Notebook: a minibinder against an HPF/RaiA family protein

The target was a ribosome-associated protein of the HPF/RaiA family from Betaproteobacteria, possibly one domain of a longer protein. The binder was a 66-residue minibinder. Structures and outcomes alike were computed, not measured: every verdict on binding below is a prediction drawn from a modeled interface.

Target sequence: MQILVRTHHPEAAQLRETVERRVRFAFRRLNALVPRADIKLDDINGPRGGADKRCQIALHTDGAGPVVVSSVARNWRCALDEALASAARHLLRAWRRQATPRRQRRRDRMAGAEHSGGTEQPT

Starting binder sequence: SDKARNEMLEELFDEMWYDYLLEMSKEKAEFFLKILEALKDIPMNKEVREMHDAFKEMLETYLENN

Computed backbone of the complex, before any changes:
């Protein structure tokens, strides 16, 4: 997986290693599906400051389409972790849609609570 | 063996991470931190140590903000 971190803020640039470690960890099992992740750290100035650190994650996926998420928090570490969680959930949902074939019917998940509450027929 | 231990730890940390991601909560973060603390002194190769440390830091960040 190739990880690119972009920022115009010197303070955020100091987080490059932290961002790379957390991204690499978060998508470790999905590495074959995500050849590239672009991470953007910026500061969205509110009218008077505030919780204004943003992390945007764009995942370049292999067959699941692009995944783009962003989160805003009081610090870039929190924004990063929230964005990572969102991106991973989005990718897992897309992957499960691809992997919901009949041939896995013997998986005991018969309940199907994890597969969006209904039958999958929605799209 | 070292290889088997590191593979087992990798699988464990991956399972904990994806379980945590699907339903993040204070209770899970506290629970998983206890597990990571109990495992901190087990020998780990560089990659597994980085997984342990990254996950620990992310759980701590969550608890600081929730």
């Amino acid at each position: 997986m190739q990880i690119l971190v972009r920022t115009h803020h010197p303070e955020a640039a100091q987080l490059r290693e932290t961002v790379e470690r957390r991204v690499r960890f978060a998508f470790r099992r999905l590495n074959a599906l995500v050849p590239r992740a672009d991470i953007k750290l910026d500061d969205i100035n509110g009218p008077r400051g505030g919780a204004d650190k943003r992390c945007q994650i764009a995942l370049h996926t292999d067959g699941a389409g692009p995944v783009v998420v962003s989160s805003v928090a009081r610090n870039w570490r929190c924004a990063l972790d929230e964005a990572l969680a969102s991106a991973a959930r989005h990718l897992l949902r897309a992957w499960r849609r691809q992997a919901t074939p009949r041939r896995q019917r013997r998986r005991d998940r018969m309940a199907g609570a994890e597969h969006s509450g209904g039958t999958e027929q929605p799209t | 063996s070292d290889k088997a231990r590191n593979e087992m730890l990798e699988e464990l940390f991956d399972e904990m991470w994806y379980d945590y991601l699907l339903e993040m909560s204070k209770e899970k973060a506290e629970f998983f931190l206890k597990i990571l603390e109990a495992l901190k002194d087990i020998p780990m190769n560089k990659e597994v140590r980085e997984m342990h440390d990254a996950f620990k830091e992310m759980l701590e960040t969550y608890l600081e903000n929730n």

The site was rich in arginine. Helical parts of the target supplied R21, R22, F25 and A26, then R77, C78, D81, L84, A85, A88, R89, L92 and R96; loops added R28, R29 and N75. It therefore offered much positive charge around an aromatic ring (F25) and a small greasy patch (L84, A85, A88, L92).

The starting binder met it with two helices. On helix 1, E10 and D14 formed salt bridges with the target's R28 and R29, W17 packed on F25 and A26, Y18 lay against R29, L30 and L92, and L21 sat on A85 and A88. On helix 3, M51, A54, F55 and M58 gathered around F25, E57 paired with R21 and R22, and T61 and N65 reached C78. M24, in the loop after helix 1, touched A85.

1. The first variant was E10Q + M51D. In the starting binder, E10 packed on the target's R28 and formed a salt bridge with it, while M51 packed on F25 and R28. Following E10Q + M51D, the binder–target complex was predicted to show greatly improved binding, and both replacements were carried forward. Q10 kept a hydrogen bond to R28, and D51 took over the salt bridge to R28 while still touching F25. The pose shifted, and D14 lost its salt bridge with R29. An acid in place of a greasy side chain beside an arginine probably helped, though the two changes were not separated.

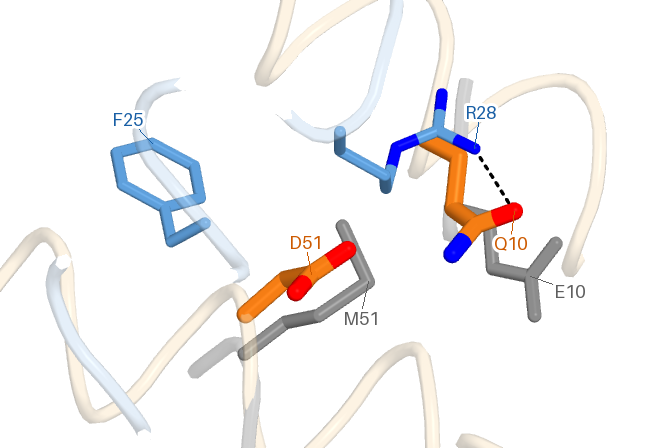
E10Q and M51D near the target's F25 and R28, with the old side chains in gray, the new ones in orange and the target's residues in blue. Each close-up shows one of several predicted models, with close polar atoms joined by dashes; the text goes by what most predictions agree on, which may be fewer bonds.

2. Next came Q10N + D51Q, at the same two positions. Q10 hydrogen-bonded to the target's R28, and D51 held its salt bridge to R28 and packed on F25. Q10N + D51Q in the binder, compared with the current lead, produced far looser predicted binding, so the lead stayed. N10 and Q51 both still hydrogen-bonded to R28, and Q51 still packed on F25. What had gone was the negative charge at 51, a likely part of the cost; the shorter side chain at 10 may have contributed too.

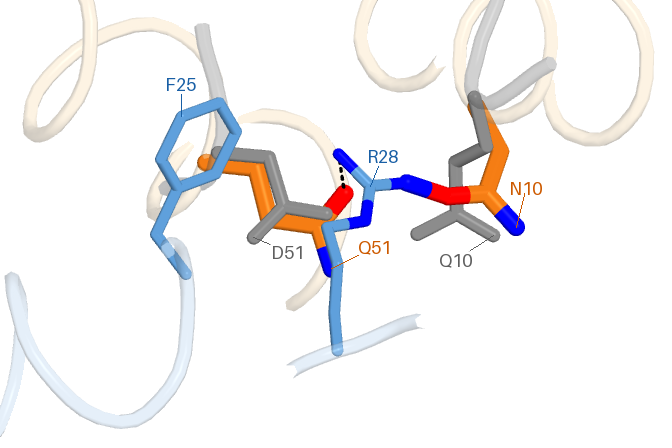
Q10N and D51Q beside the target's F25 and R28.

3. This variant was E11D, a single replacement on helix 1. E11 had no steady contact with the target. As for E11D, the binder ended up binding about as well as before, by prediction, and the lead was unchanged. D11 was modeled in a salt bridge with the target's R29, yet this brought no visible gain. Perhaps one more charged pair at the edge of an already charged interface added little.

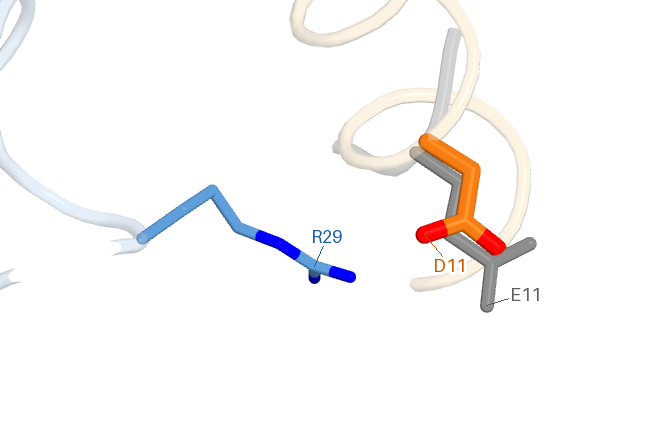
E11D near the target's R29.

4. The variant T61K + N65T changed the far end of helix 3. T61 hydrogen-bonded to the target's R22 and packed on R77 and C78; N65 hydrogen-bonded to N75 and packed on C78. The predicted effect of T61K + N65T on binding was strongly detrimental, and the lead stayed. The model gave no trustworthy placement for the variant, so no new contacts could be read. A lysine would have put positive charge near R22 and R77, a plausible source of repulsion, but the share owed to N65T is unknown.

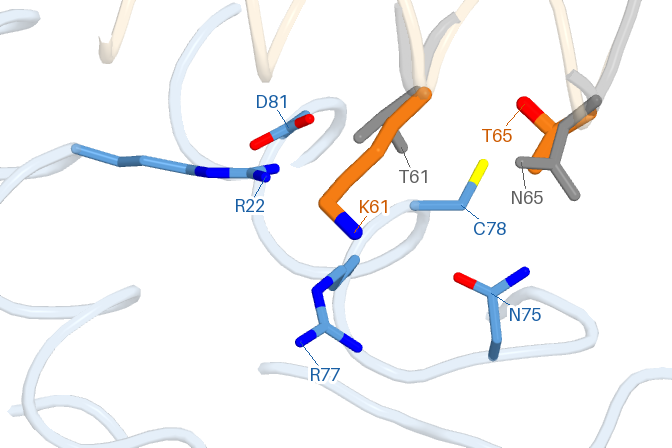
T61K and N65T, with the variant laid onto the earlier design's pose, near the target's R22, N75, R77, C78 and D81.

5. E50D shortened an acidic side chain on helix 3 by one carbon. E50 had made no steady contact with the target. Following E50D, the binder–target complex was predicted to show improved binding, and D50 joined the lead. The new aspartate itself only grazed R21. Elsewhere, the binder's D14 regained its salt bridge with R29. That pairing of opposite charges may account for the gain better than anything D50 did directly.

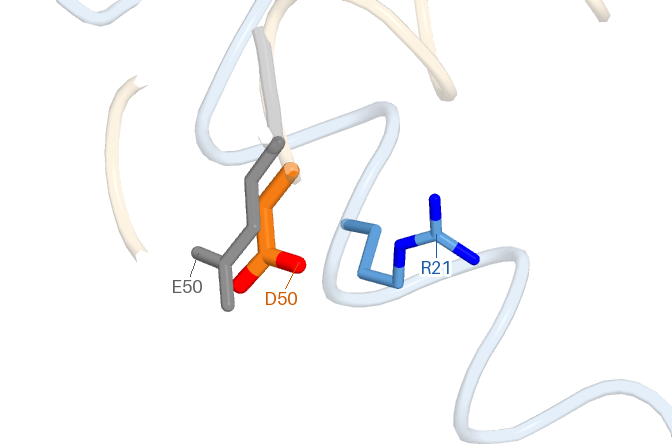
E50D near the target's R21.

6. F13L + Y18F + N65S touched both helices. F13 made only slight contact with the target's F25, Y18 packed on R29 and L92, and N65 hydrogen-bonded to R74 and packed on C78. F13L + Y18F + N65S in the binder, compared with the current lead, produced far looser predicted binding, and none of the three was kept. The variant had no reliable modeled pose. The earlier contacts do not show which replacement did the damage.

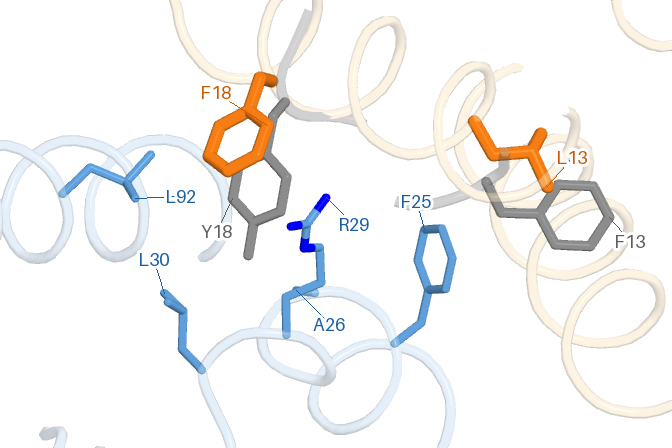
F13L and Y18F near the target's F25, A26, R29, L30 and L92.

7. In L21F + D50Q + N65I, L21 had packed on the target's A85 and A88, with its backbone hydrogen-bonded to R89. D50 had lightly touched R21, and N65 had hydrogen-bonded to R74 and packed on C78. As for L21F + D50Q + N65I, the binder ended up binding far worse, by prediction, and the lead stood. Again no dependable pose came back. Phenylalanine may have been too large for the place leucine filled against two alanines, but the other two replacements could equally have mattered.

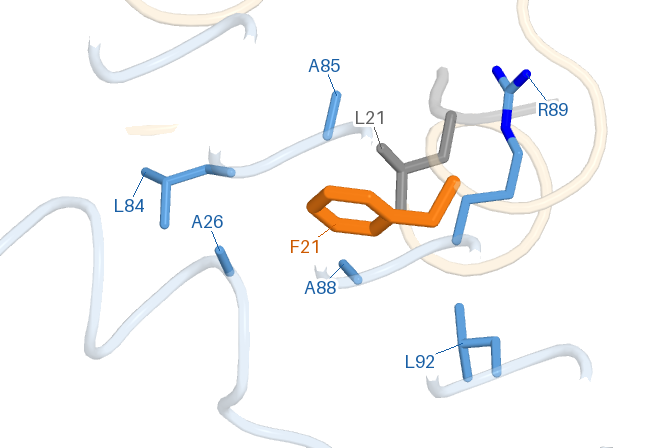
L21F near the target's A26, L84, A85, A88, R89 and L92.

8. D14L + Y18E + L22E reworked helix 1. D14 packed on the target's R29 and made salt bridges with R28 and R29, Y18 packed on R29 and L92, and L22 had no steady contact. The predicted effect of D14L + Y18E + L22E on binding was favorable, and all three were carried forward. L14 now packed on F25, R28 and R29. E18 kept its packing on R29 and L92 and added a salt bridge to R29, while E22 still touched nothing steadily. The binder's E47 also gained packing and a salt bridge at R28. Acidic E18 suited its arginine neighbor, a likely contribution, though the three were not tested apart.

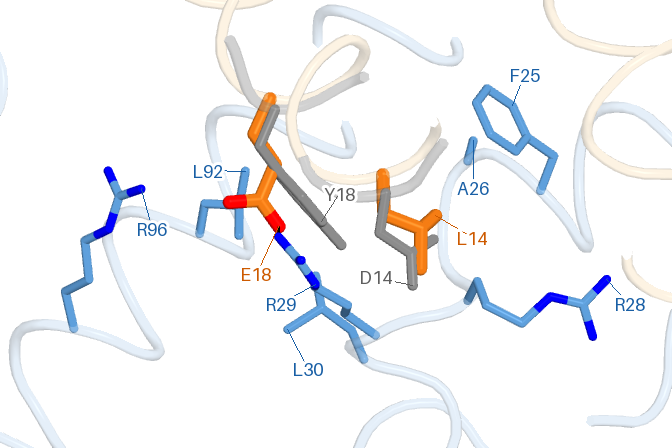
D14L and Y18E near the target's F25, A26, R28, R29, L30, L92 and R96.

9. E11P returned to position 11, where E11 now formed a salt bridge with the target's R29. Following E11P, the binder–target complex was predicted to show unchanged binding, and the lead kept E11. P11 hardly met R29 at all. The charged pair at this position was apparently dispensable, in keeping with the small effect of gaining one there earlier.

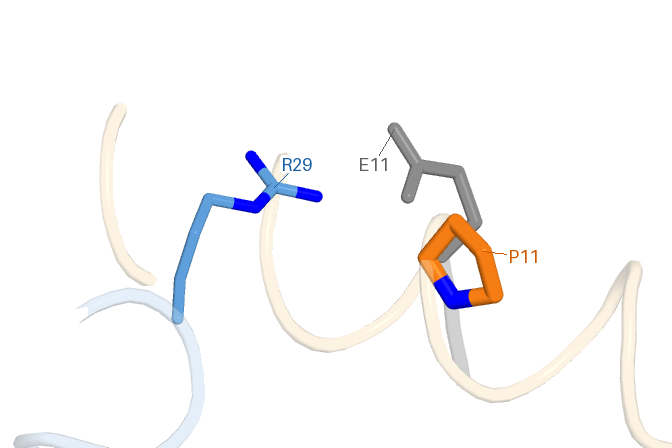
E11P near the target's R29.

10. The variant Q10Y + E57Q changed one residue on each helix. Q10 made only light contact with the target's R28, while E57 held salt bridges with R21 and R22. Q10Y + E57Q in the binder, compared with the current lead, produced far looser predicted binding, and the lead stayed. The pose was too uncertain to read. Glutamine at 57 gave up a negative charge facing two arginines, and tyrosine at 10 was much bulkier; this variant alone could not say which counted.

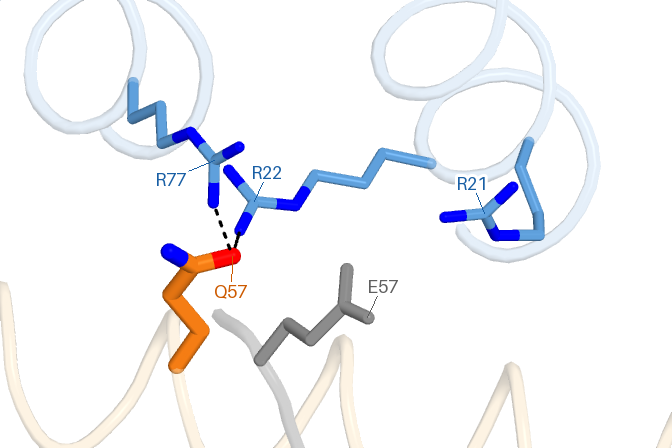
E57Q near the target's R21, R22 and R77.

11. L14E put an acid back at position 14, where L14 packed on the target's F25, R28 and R29. As for L14E, the binder ended up binding about as well as before, by prediction, so L14 was retained. E14 packed on R29 and formed a salt bridge with it, but contact with F25 and R28 was gone, and E57 lost its salt bridge with R21. The charge gained and the packing lost may have roughly cancelled.

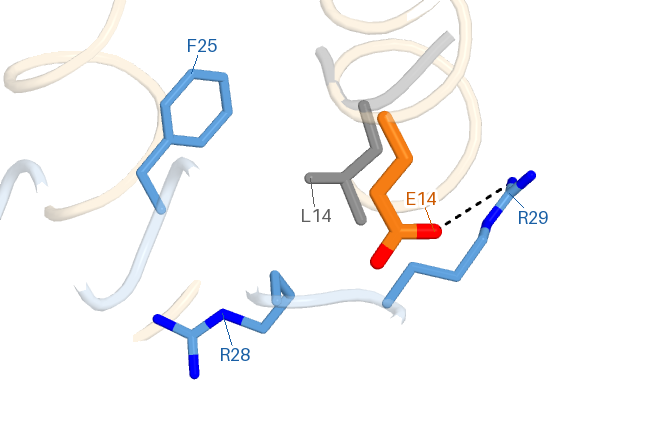
L14E near the target's F25, R28 and R29.

12. E11S replaced the glutamate that formed a salt bridge with the target's R29. The predicted effect of E11S on binding was neutral, and the lead stayed. S11 made a hydrogen bond to R29. Farther off, D53 gained a salt bridge with R21 while E57 lost its own, and M24 let go of A85. Acid, proline and serine had now all been tolerated at 11, which suggests that this position carried little of the interface.

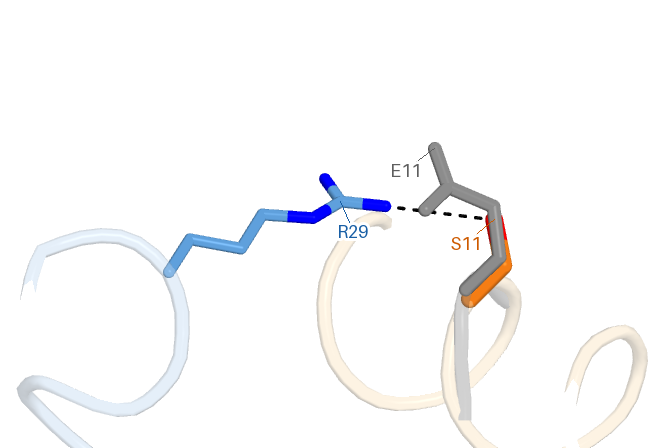
E11S near the target's R29.

13. L21E + F55I + M58F struck at the greasy contacts. L21 packed on the target's A85, A88 and R89, with its backbone hydrogen-bonded to R89; F55 packed on F25; M58 packed on R22, F25 and D81. Following L21E + F55I + M58F, the binder–target complex was predicted to show severely impaired binding, and the lead stood. No pose could be trusted. A charged glutamate against two alanines is a poor match and a reasonable suspect, but F55I and M58F were never tried apart from it.

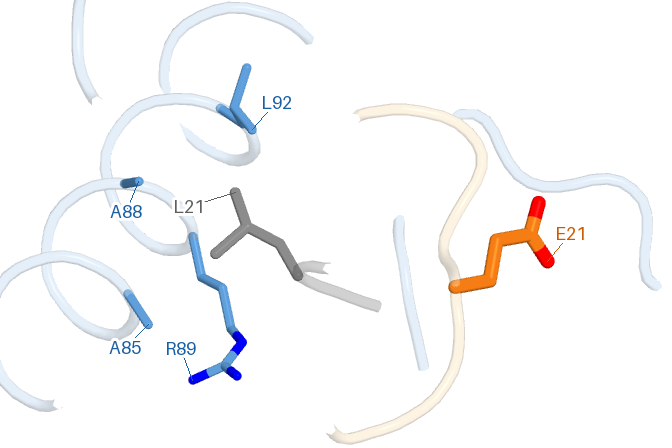
L21E, with the variant laid onto the earlier design's pose, near the target's A85, A88, R89 and L92.

14. L14I + L21V made gentler changes. L14 packed on the target's F25, R28 and R29; L21 packed on A85, A88 and R89, with its backbone hydrogen-bonded to R89. L14I + L21V in the binder, compared with the current lead, produced equivalent predicted binding, and neither was kept. I14 held R28 and R29 but not F25. V21 kept A85 and the backbone hydrogen bond. A54 and M58 lost F25, while F13 gained it, W17 gained L84, and E22 gained a salt bridge with R93. Keeping both side chains greasy probably limited the cost.

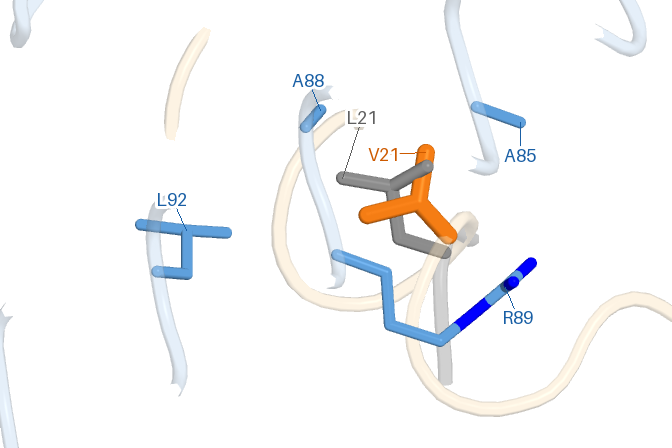
L21V near the target's A85, A88, R89 and L92.

15. E57Q was now tried alone. E57 held salt bridges with the target's R21 and R22. As for E57Q, the binder ended up binding about as well as before, by prediction, and the lead kept E57. Q57 only brushed R22, so losing these two charged pairs was apparently affordable. That shifts suspicion for the earlier Q10Y + E57Q failure toward Q10Y, or toward the two acting together.

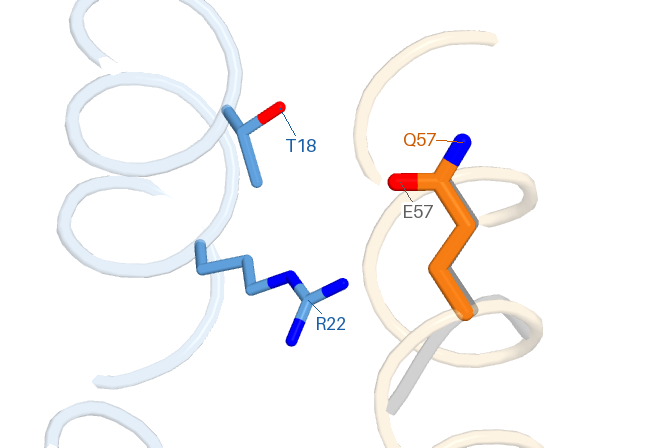
E57Q, with the old binder laid onto the new pose, near the target's T18 and R22.

16. The variant E18Q + A54Y + E57K spanned both helices. E18 packed on the target's R29 and L92 and formed a salt bridge with R29; A54 packed on R21, R22 and F25; E57 paired with R21 and R22. The predicted effect of E18Q + A54Y + E57K on binding was strongly detrimental, and the lead stayed. The model settled on no credible pose. Lysine at 57 would have faced two arginines with like charge, a probable handicap, but the loss cannot be assigned to it alone.

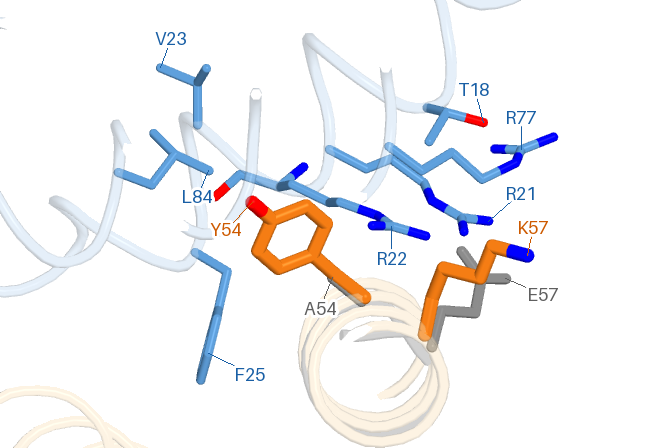
A54Y and E57K, with the variant laid onto the earlier design's pose, near the target's T18, R21, R22, V23, F25, R77 and L84.

The overall best was therefore the lead set by D14L + Y18E + L22E, which also carried E10Q, M51D and E50D. It was predicted to bind far better than the starting binder, with a confidently modeled interface.

Final binder sequence: SDKARNEMLQELFLEMWEDYLEEMSKEKAEFFLKILEALKDIPMNKEVRDDHDAFKEMLETYLENN

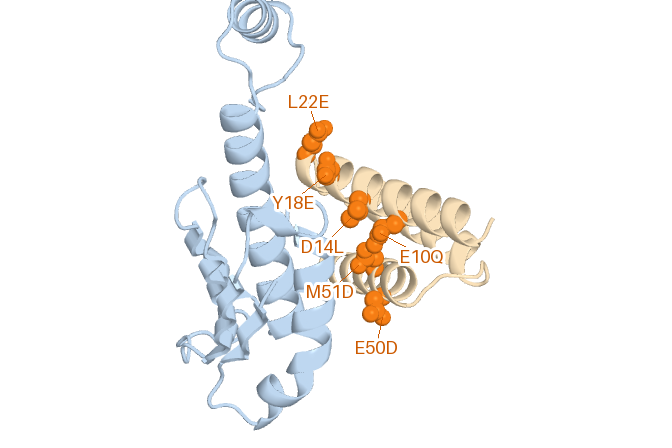
The whole final complex, with the target in pale blue, the binder in pale orange and the side chains that differ from the start as orange spheres.

What this target wants, as far as the predictions go, is acid for its arginines and compact greasy side chains for F25 and the alanine patch. They favor aspartate at 51, facing R28, and at 50, where the gain over glutamate was seen alone. Glutamate at 18, against R29, arrived in a winning group, so its own share is open. At 21 they favor a mid-sized aliphatic residue against A85 and A88: leucine or, alongside L14I, valine. Phenylalanine and glutamate there appeared only in failed groups.

Not every contact mattered equally. Position 11 took several side chains without clear effect, position 14 accepted leucine or glutamate, and E57 could become glutamine. The predictions favor leaving A54, F55 and M58 around F25, and T61 and N65 near C78, although no replacement at these five was tested alone. They also advise against lysine near the arginines, at 57 or 61, and against tyrosine at 10, with the same caution that each was tried only in company.